# Substitutions in a two-helix minibinder against a Nocardia anti-sigma factor antagonist

## The covered surface

The target is an anti-sigma factor antagonist from Nocardia, possibly a single domain of the full protein. The binder, a 76-residue minibinder, covers a mixed surface: an acidic patch in the loops, a nonpolar strip along the helices, and scattered arginines between them. Structures and binding effects alike are computed here; none has been measured.

Target sequence: MSVGAAVVVIAAGEVDILTASRLREAVDAAVRCGPRTVVVDLSEVGFFDSSGLNVLLRTARDSVELRVIGSHPVRRLIEITGLSDTIRLIDHLDEATGP

Starting binder sequence: MNIIEKYAKEQLEILLEIAKEVKKKNPDRWPEAILLLFFEGFQRMFRKAREEDREEYKKVFKKLVEELEEELEKIR

Backbone model:
């Protein structure tokens, strides 16, 4: 899904060691489209652990700008690990582009 | 290696991969954050496990928490 200069990846349900590969594959596909920004919309994700966090960290090292719409478990994990400067949390998709 | 041990080792490897960045960004509480993530991963899989597998999950977890603590000390 593309929104202006951004590609949006949407996930829902649970991201754990058993399912994180599906998120990784979707994000990798988005990055291959060549956008300036990749937005990962995790607002409907009810469980999120280190396997999902690893996908986000690997993406943040790419040449794209990563932005994440978080649910409570996603935001909590980013906060307790101190990674909010590395993984940019946004509230709404209209923040997908711009400063 | 059985499926229980495979999952637990994969979680350990993921945590060690991210630990250097977590230490950099959360220098005061990073070991606790990593241990909390490991415990939450265990708890998730323990709740999903069949009843007959739960004692094996506990044994694998105890073994790997010791390994995790040793590896985190190397990162200090």
């Amino acid at each position: 899904m593309s929104v202006g200069a951004a590609v949006v990846v949407i996930a829902a349900g649970e991201v754990d060691i058993l399912t994180a590969s599906r998120l990784r594959e979707a994000v990798d596909a988005a990055v291959r489209c060549g956008p300036r920004t990749v937005v990962v919309d995790l607002s409907e994700v009810g469980f999120f652990d280190s396997s999902g966090l690893n996908v986000l960290l690997r993406t943040a090292r790419d040449s794209v700008e990563l932005r994440v719409i978080g649910s409570h478990p996603v935001r909590r994990l980013i906060e307790i690990t101190g990674l909010s400067d590395t993984i940019r949390l946004i509230d709404h998709l209209d923040e997908a582009t711009g400063p | 290696m059985n499926i229980i041990e495979k999952y637990a080792k994969e979680q350990l490897e993921i945590l060690l991969e991210i630990a250097k960045e977590v230490k950099k960004k959360n220098p005061d509480r990073w070991p606790e954050a990593i241990l909390l993530l490991f415990f939450e991963g265990f708890q998730r899989m323990f709740r999903k496990a069949r009843e007959e597998d739960r004692e094996e999950y506990k044994k694998v977890f105890k073994k790997l928490v010791e390994e995790l603590e040793e590896e985190l000390e190397k990162i200090r």

The target's acidic patch comprises Glu14, Asp16 and Asp49, with Phe47 beside it. Nearby lie Ile17 and Leu18. The helical strip runs through Ser50, Asn54 and Leu57 to Leu77, Ile80 and Thr81, and Arg58 and Arg76 add positive charge. In the starting model, binder helix 1 (including Tyr7, Ile14, Ile18 and Val22) lies along the strip, while helix 2 brings Leu37 to Leu77 and sets Arg44 and Lys48 against the acids. This starting binder is the first current lead.

## Glutamate 17 to methionine, leucine 37 to alanine

In the binder, Glu17 on helix 1 forms a salt bridge with target Arg58, and Leu37 on helix 2 packs against target Ser50 and Leu77. Next to the current lead, the double variant is predicted to bind the target far worse. Met17 makes only slight contact with Asn54, and Ala37 grazes Leu77, Ile80 and Thr81. Binder Met45 also loses Leu18, and Lys48 exchanges Asp16 for Glu14. Probably methionine cannot replace the charge and alanine is too small to fill leucine's place, but the two effects are not separated. The lead is unchanged.

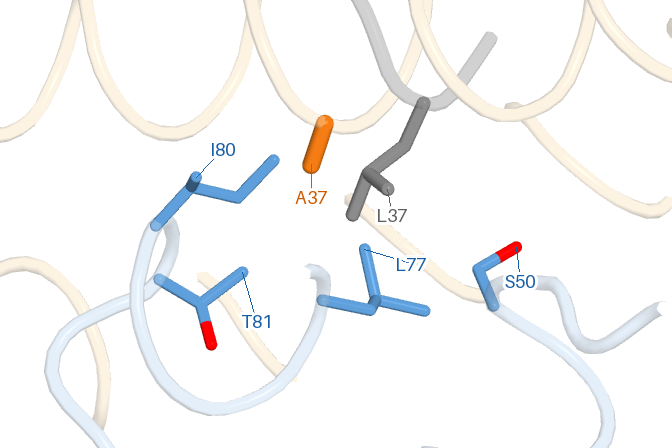
Close-up of leucine 37 to alanine, with the old side chain in gray, the new one in orange and target residues Ser50, Leu77, Ile80 and Thr81 in blue. These views use one predicted model apiece and draw its polar contacts as dashes; the text follows the consensus of the predictions, so the two can differ.

## Isoleucine 14 to leucine, lysine 25 to leucine, leucine 37 to isoleucine

Ile14, on binder helix 1, packs against target Ser50, Ser51 and Asn54. Lys25, near the end of that helix, lies on Gly82 and Leu83, and Leu37 covers Ser50 and Leu77. Result for the triple substitution: a large loss of affinity is predicted. The model gives no dependable placement for the new side chains, so their contacts cannot be read and the loss cannot be assigned to any one of them. The lead stays as it is.

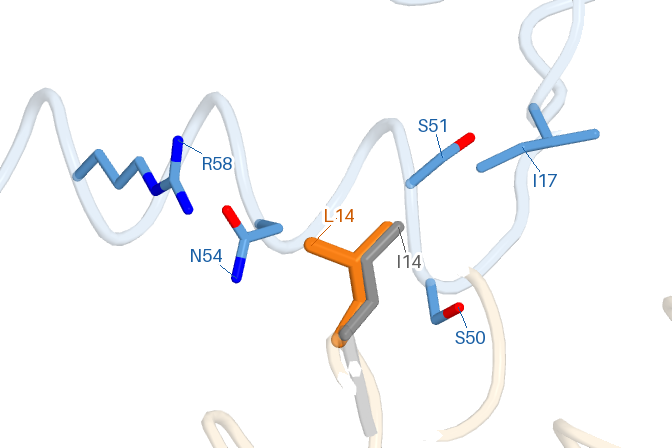
Close-up of isoleucine 14 to leucine, with target residues Ile17, Ser50, Ser51, Asn54 and Arg58.

## Asparagine 26 to threonine, leucine 36 to phenylalanine

Asn26, in the loop between the binder's helices, hydrogen-bonds through its side chain to the backbone of target Ile80 and packs on Thr81. Leu36 on helix 2 lightly touches Arg76 and Ile80. Should both substitutions be made, recognition of the target is expected to deteriorate. Thr26 keeps only faint contact with Thr81 and Gly82, whereas Phe36 packs on Ile80. Val22 gains Leu83 and Leu37 gains Thr81, but Glu17 loses Arg58. A likely factor is that Thr26 gives up a hydrogen bond without supplying firm packing instead. Neither substitution is kept.

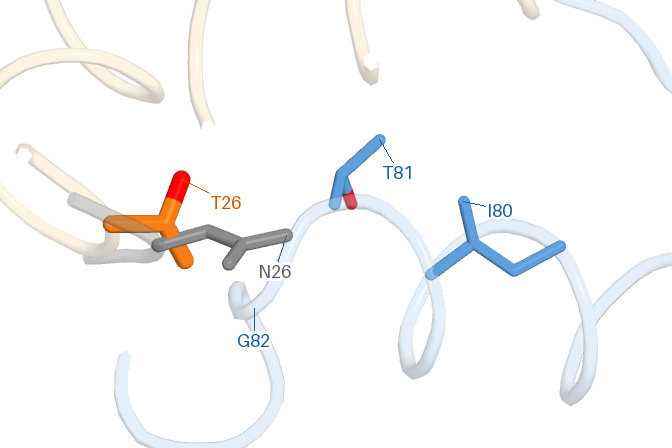
Close-up of asparagine 26 to threonine, with target residues Ile80, Thr81 and Gly82.

## Isoleucine 14 to methionine, valine 22 to alanine

Binder Ile14 again starts on target Ser50, Ser51 and Asn54, and Val22, further along helix 1, packs on Thr81. The predicted consequence of this pair is weakened binding. Met14 holds Ser51 and Asn54 and reaches Ile17, but leaves Ser50. Ala22 only skims Thr81 and Leu83. Elsewhere Glu21 gains Leu83, while Glu10 loses Ile17 and Ile18 loses Leu57. Alanine's smaller side chain may leave Thr81 poorly covered, although Met14 could share the blame. The lead does not change.

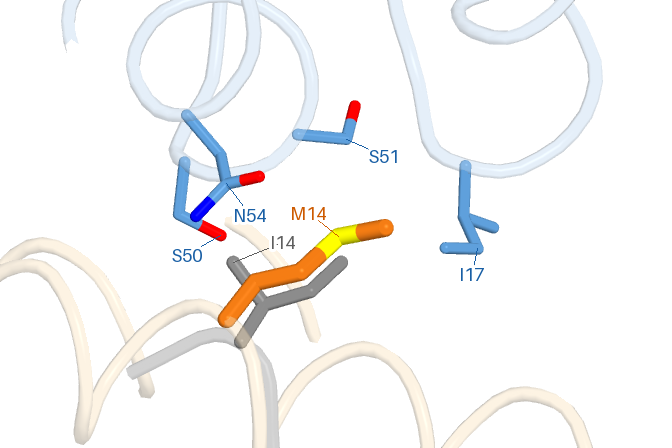
Close-up of isoleucine 14 to methionine, with target residues Ile17, Ser50, Ser51 and Asn54.

## Isoleucine 18 to valine, glutamate 40 to aspartate

Ile18 on binder helix 1 packs on target Asn54 and Leu57; Glu40 on helix 2 forms a salt bridge with Arg76. Next to the current lead, this design is predicted to bind the target worse. Val18 retains both contacts, but Asp40 merely brushes Phe47 and Leu77. Ala33 gains Thr81, while Tyr7 loses Ile17, Glu17 loses Arg58 and Met45 loses Leu18. Aspartate carries the same charge on a shorter side chain, which may explain the missing salt bridge. The lead remains in place.

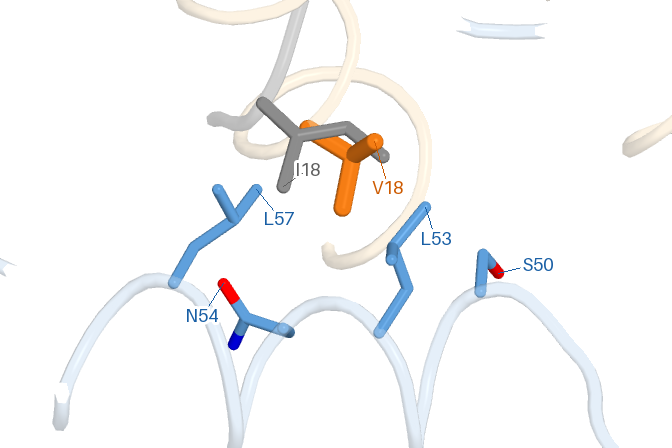
Close-up of isoleucine 18 to valine, with target residues Ser50, Leu53, Asn54 and Leu57.

## Glutamate 21 to glutamine, lysine 25 to leucine

Binder Glu21 hydrogen-bonds to target Thr86, and Lys25 packs on Gly82 and Leu83. Result for this pair: a large loss of affinity is predicted. Both new side chains find partners: Gln21 packs on Leu57 and Arg61, Leu25 on Leu83 and Thr86. Around them, Val22 moves from Thr81 to Leu83, Ala33 gains Thr81, Asn26 loses its hydrogen bond to Ile80 and Met45 loses Leu18. The local contacts do not explain so large a drop; the losses elsewhere may contribute. Neither substitution is carried forward.

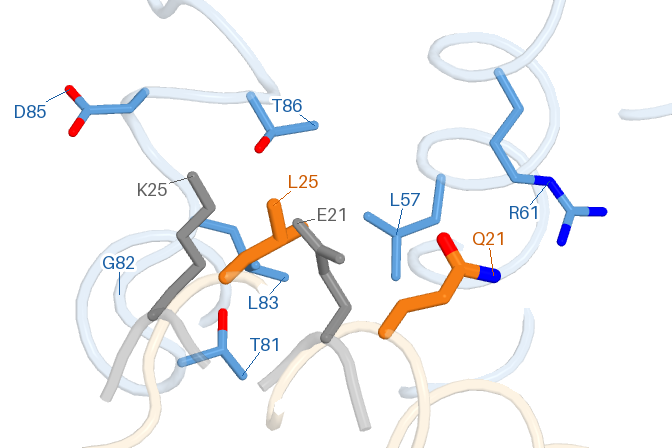
Close-up of glutamate 21 to glutamine and lysine 25 to leucine, with target residues Leu57, Arg61, Thr81, Gly82, Leu83, Asp85 and Thr86.

## Glutamine 43 to glutamate, arginine 44 to histidine

Both residues are on binder helix 2. Gln43 has no steady target contact; Arg44 packs on Glu14, Asp16 and Phe47 and forms salt bridges with both acids. Should these substitutions be made, recognition of the target is expected to improve. Glu43 still has no steady contact. His44 keeps all three packing partners and hydrogen-bonds to Asp16, while Lys48 adds a salt bridge with Glu14. Possibly the less charged histidine leaves Glu14 freer for Lys48. Glu43 and His44 both enter the current lead.

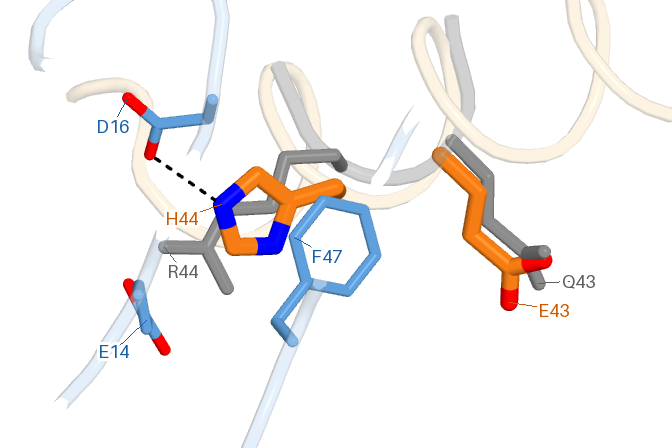
Close-up of glutamine 43 to glutamate and arginine 44 to histidine, with target residues Glu14, Asp16 and Phe47.

## Tyrosine 7 to phenylalanine, lysine 25 to histidine, asparagine 26 to tyrosine

In the new lead, binder Tyr7 packs on target Ile17 and Leu18, Lys25 on Leu83, and Asn26 on Thr81 with its hydrogen bond to the Ile80 backbone. The predicted consequence of the triple substitution is weakened binding. Phe7 keeps its partners. His25 packs on Gly82 and hydrogen-bonds to Thr86; Tyr26 packs on Thr81 and Gly82 and hydrogen-bonds to the Glu79 backbone. Glu21, Val22 and Leu37 also gain Leu57, Leu83 and Thr81 respectively. These contacts do not explain the loss. The lead is retained.

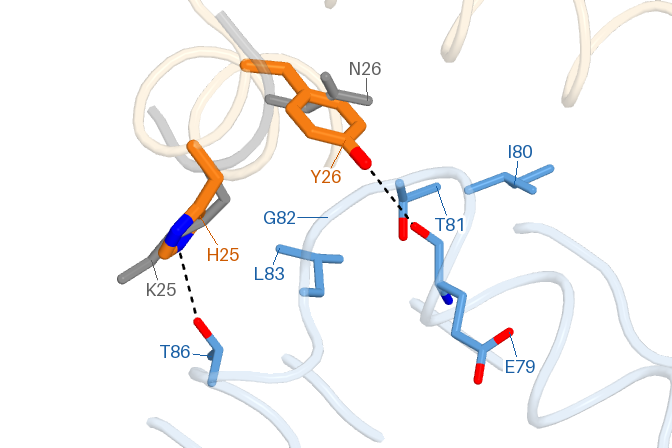
Close-up of lysine 25 to histidine and asparagine 26 to tyrosine, with target residues Glu79, Ile80, Thr81, Gly82, Leu83 and Thr86.

## Alanine 33 to tyrosine, leucine 37 to lysine

Ala33, at the start of binder helix 2, lightly touches target Ile80, and Leu37 packs on Leu77. Next to the current lead, this design is predicted to bind the target far worse. Neither new side chain has a position reliable enough to interpret. A charged lysine facing nonpolar Leu77 is a plausible cause, but the much bulkier Tyr33 could be responsible too. The lead stands.

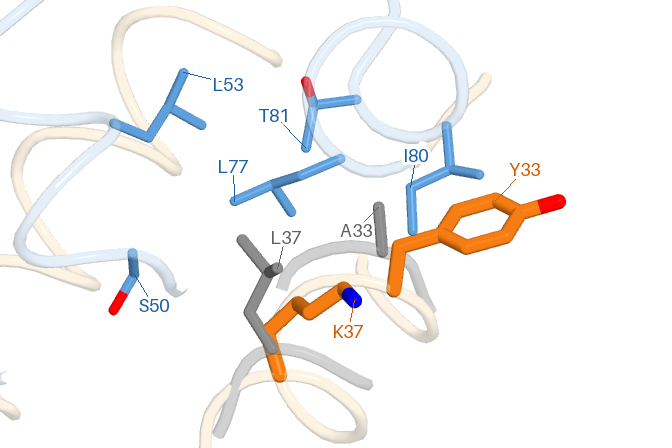
Close-up of alanine 33 to tyrosine and leucine 37 to lysine, with target residues Ser50, Leu53, Leu77, Ile80 and Thr81.

## Glutamate 10 to glutamine, isoleucine 14 to valine

Binder Glu10 packs on target Ile17, and Ile14 covers Ser50, Ser51 and Asn54. Result for this pair: almost no change in affinity is predicted. Gln10 stays on Ile17, and Val14 keeps Ser50 and Asn54 but drops Ser51. Gln11 gains Ile17, and Glu17 gains a hydrogen bond to Asn54. The modest change in size at position 14 probably preserves most of the packing. Neither substitution is carried forward.

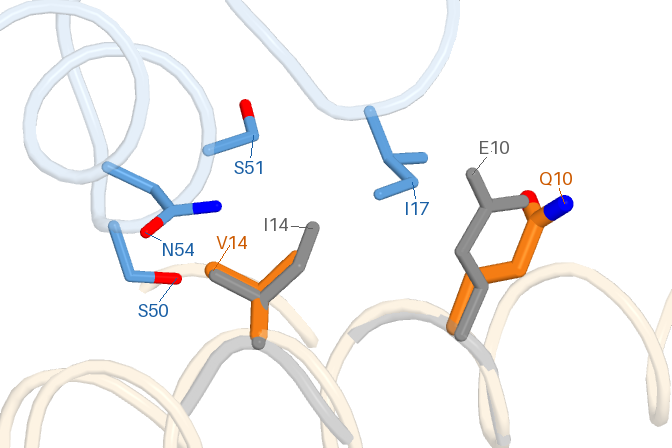
Close-up of glutamate 10 to glutamine and isoleucine 14 to valine, with target residues Ile17, Ser50, Ser51 and Asn54.

## Isoleucine 18 to leucine, glutamate 21 to threonine, asparagine 26 to leucine

Binder Ile18 packs on target Asn54 and Leu57, Glu21 hydrogen-bonds to Thr86, and Asn26 packs on Thr81 and hydrogen-bonds to the Ile80 backbone. Should all three substitutions be made, recognition of the target is expected to improve. Leu18 packs on Ser50, Leu53 and Asn54; Thr21 packs on Leu57 and hydrogen-bonds to Arg61; Leu26 packs on Thr81 and Gly82. Lys25 exchanges Leu83 for Gly82. Broader nonpolar packing may outweigh the lost hydrogen bonds, though no single substitution can be credited. All three join the lead.

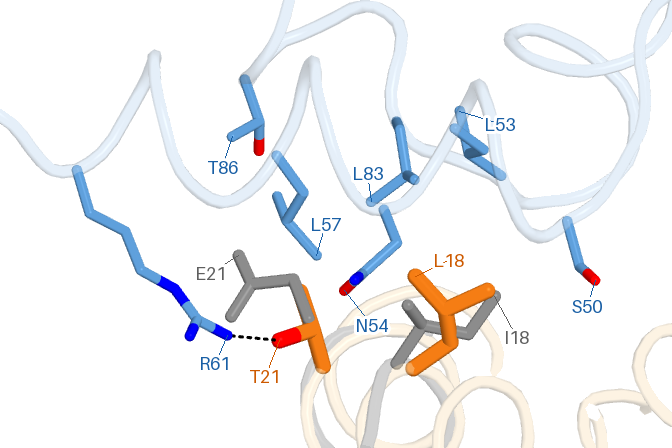
Close-up of isoleucine 18 to leucine and glutamate 21 to threonine, with target residues Ser50, Leu53, Asn54, Leu57, Arg61, Leu83 and Thr86.

## Valine 22 to serine, leucine 26 to serine

Val22 packs on target Thr81, and Leu26 on Thr81 and Gly82. The predicted consequence of placing serine at both binder positions is severely weakened binding. Ser22 hydrogen-bonds to the Thr81 backbone, but Ser26 scarcely meets Thr81 and Gly82. Tyr7 loses Ile17, Thr21 loses its hydrogen bond to Arg61, and Leu18 trades Asn54 for Leu57. Small, polar serine probably cannot replace the nonpolar packing. The lead is unaltered.

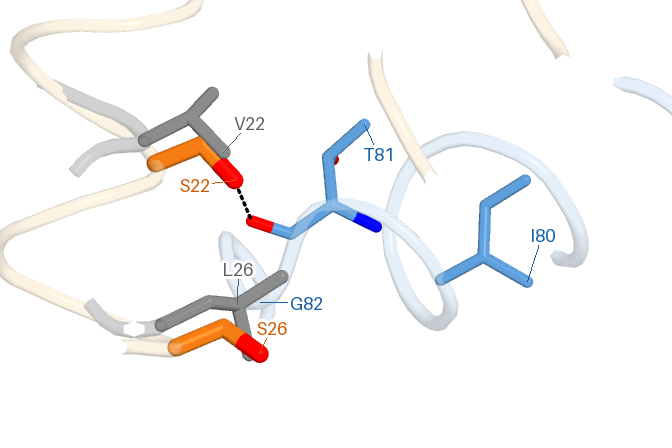
Close-up of valine 22 to serine and leucine 26 to serine, with target residues Ile80, Thr81 and Gly82.

## Valine 22 to threonine, lysine 48 to asparagine

Binder Val22 packs on target Thr81, while Lys48 on helix 2 forms salt bridges with Glu14 and Asp16. Next to the current lead, this design is predicted to bind the target far worse. Thr22 stays on Thr81, but Asn48 has only marginal contact with Glu14, and Leu18 loses Asn54. Uncharged asparagine cannot form lysine's salt bridges, a likely contributor to the loss. The lead persists.

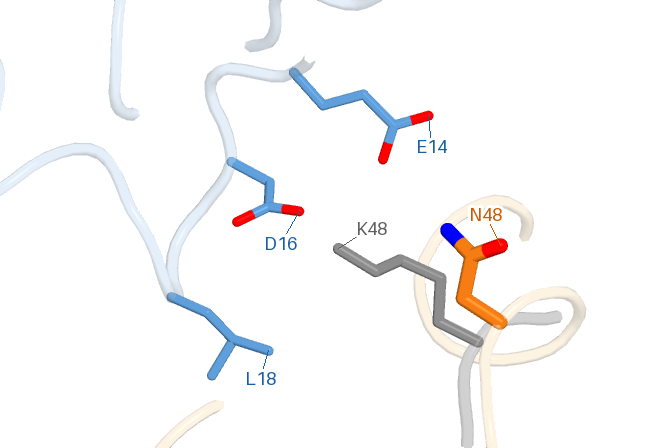
Close-up of lysine 48 to asparagine, with target residues Glu14, Asp16 and Leu18.

## Isoleucine 14 to tyrosine, lysine 25 to leucine, lysine 48 to leucine

Binder Ile14 packs on target Ser50, Ser51 and Asn54, Lys25 on Gly82, and Lys48 pairs with Glu14 and Asp16. Result for the triple substitution: a large loss of affinity is predicted. The modelled placement is too uncertain to give contacts for the new side chains. Removing the positive charge at position 48 may contribute, but the other two changes cannot be excluded. None is kept.

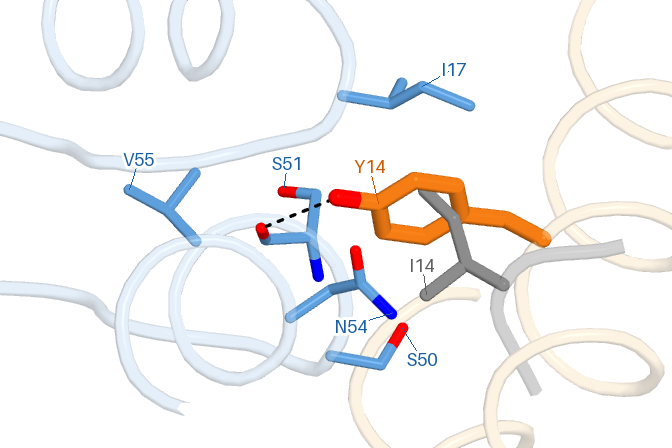
Close-up of isoleucine 14 to tyrosine, with target residues Ile17, Ser50, Ser51, Asn54 and Val55.

## Asparagine 2 to serine, histidine 44 to arginine

Asn2, near the binder's start, has no steady target contact. His44 packs on target Glu14, Asp16 and Phe47 and hydrogen-bonds to Asp16. Should both substitutions be made, recognition of the target is expected to deteriorate. Ser2 remains without steady contact. Arg44 forms salt bridges with Glu14 and Asp16 and packs on Glu14 and Phe47, but Lys48 loses Glu14. Arginine may simply take over a charge partner that lysine already serves. The lead keeps His44.

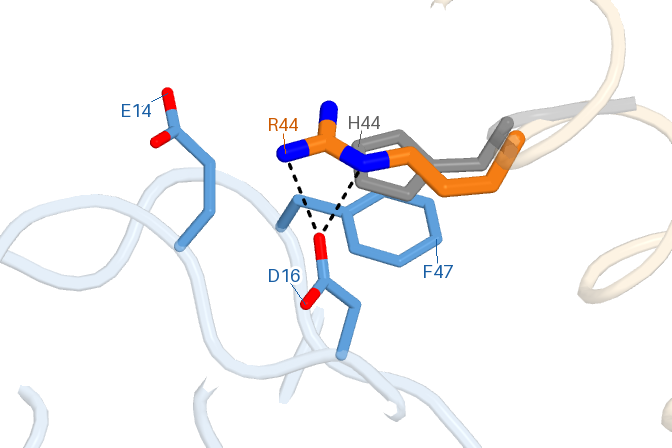
Close-up of histidine 44 to arginine, with target residues Glu14, Asp16 and Phe47.

## Tyrosine 7 to isoleucine, methionine 45 to glutamine

Binder Tyr7 and Met45 both pack on target Ile17 and Leu18. The predicted consequence of replacing them together is essentially preserved binding. Ile7 keeps both partners; Gln45 keeps Ile17, loses Leu18 and hydrogen-bonds to Asp16. His44 gains a hydrogen bond to Glu14, while Leu15 loses Ser50. The new polar contacts may offset the lost packing. The lead is not replaced.

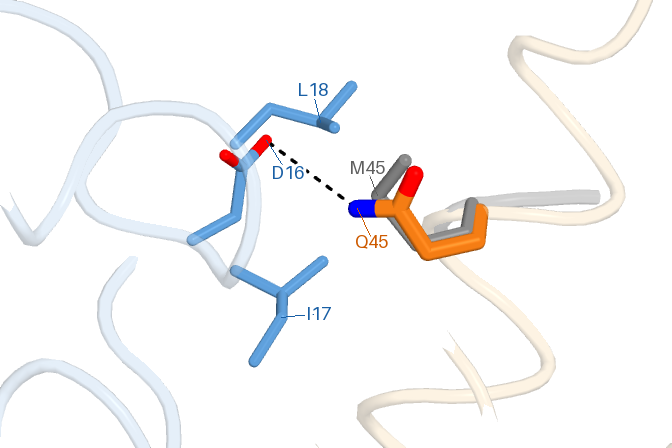
Close-up of methionine 45 to glutamine, with target residues Asp16, Ile17 and Leu18.

## Threonine 21 to alanine, glycine 41 to alanine

Binder Thr21 packs on target Leu57 and hydrogen-bonds to Arg61; Gly41 on helix 2 has no steady target contact. Next to the current lead, this design is predicted to bind the target better. Ala21 keeps Leu57 without the hydrogen bond, and Ala41 packs on Asp49. Glu17 gains a salt bridge with Arg58 and Leu18 gains Leu57, while Glu10 loses Ile17 and Leu15 loses Ser50. The added contacts may outweigh the losses, but the two substitutions are not separated. Both are adopted.

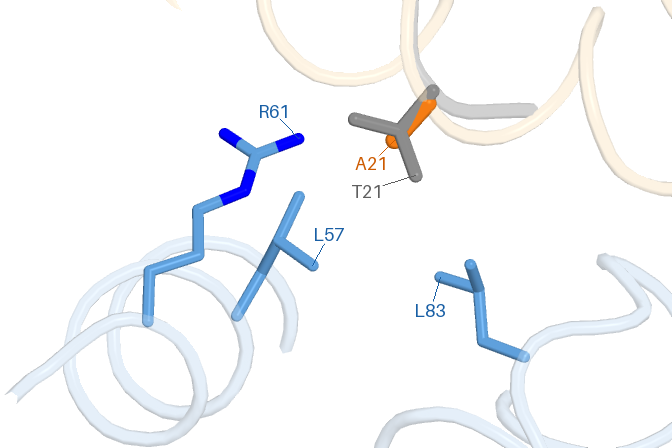
Close-up of threonine 21 to alanine, with target residues Leu57, Arg61 and Leu83.

## The overall best design

The last lead is the overall best, predicted to bind far better than the starting binder. It differs by Leu18, Ala21, Leu26, Ala41, Glu43 and His44.

Final binder sequence: MNIIEKYAKEQLEILLELAKAVKKKLPDRWPEAILLLFFEAFEHMFRKAREEDREEYKKVFKKLVEELEEELEKIR

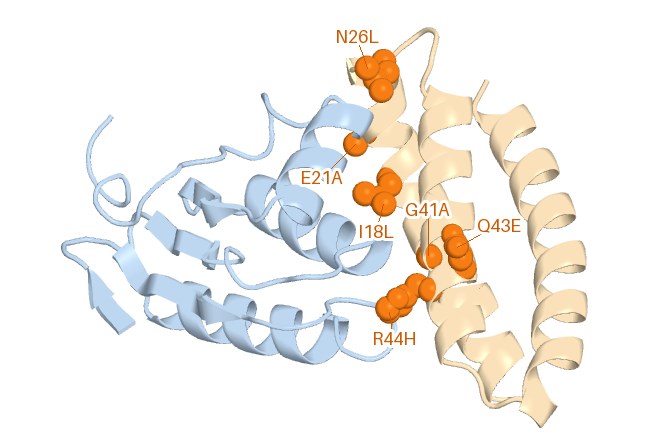
The whole final complex, with the target in pale blue, the binder in pale orange and the side chains that differ from the start as orange spheres.

## What this target wants from a binder

The predictions favor a nonpolar face on binder helix 1. Position 14 suits isoleucine, with valine apparently tolerated, against target Ser50 and Asn54. Leucine at 18 and alanine at 21 serve the area around Leu57. Valine at 22 is worth keeping: alanine, serine and threonine all appear in weaker designs, though always with a partner substitution. Leucine in the loop at 26 suits Thr81 and Gly82 better than small, polar serine appears to.

On helix 2, leucine at 37 is the cautious choice beside Leu77, since alanine, isoleucine and lysine each accompany a large predicted loss. Alanine at 41 is favored near Asp49.

Charge matters at the edges. Lysine at 48 faces Glu14 and Asp16, and both uncharged replacements occur in much weaker designs. Histidine at 44 is favored over arginine in both directions of exchange, each time alongside a change at a position without steady contact. Glutamates at 17 and 40 match Arg58 and Arg76. Lysine at 25 also merits keeping, as leucine and histidine there appear only in weaker designs, for reasons the contacts leave unclear.

Positions 7, 10 and 45 look more forgiving: isoleucine, glutamine and glutamine respectively occur in designs predicted to hold their affinity. What the predictions advise against is shrinking or charging the nonpolar core, neutralizing Lys48, and judging a substitution by its new contacts alone. Because every design combines substitutions, these preferences remain provisional.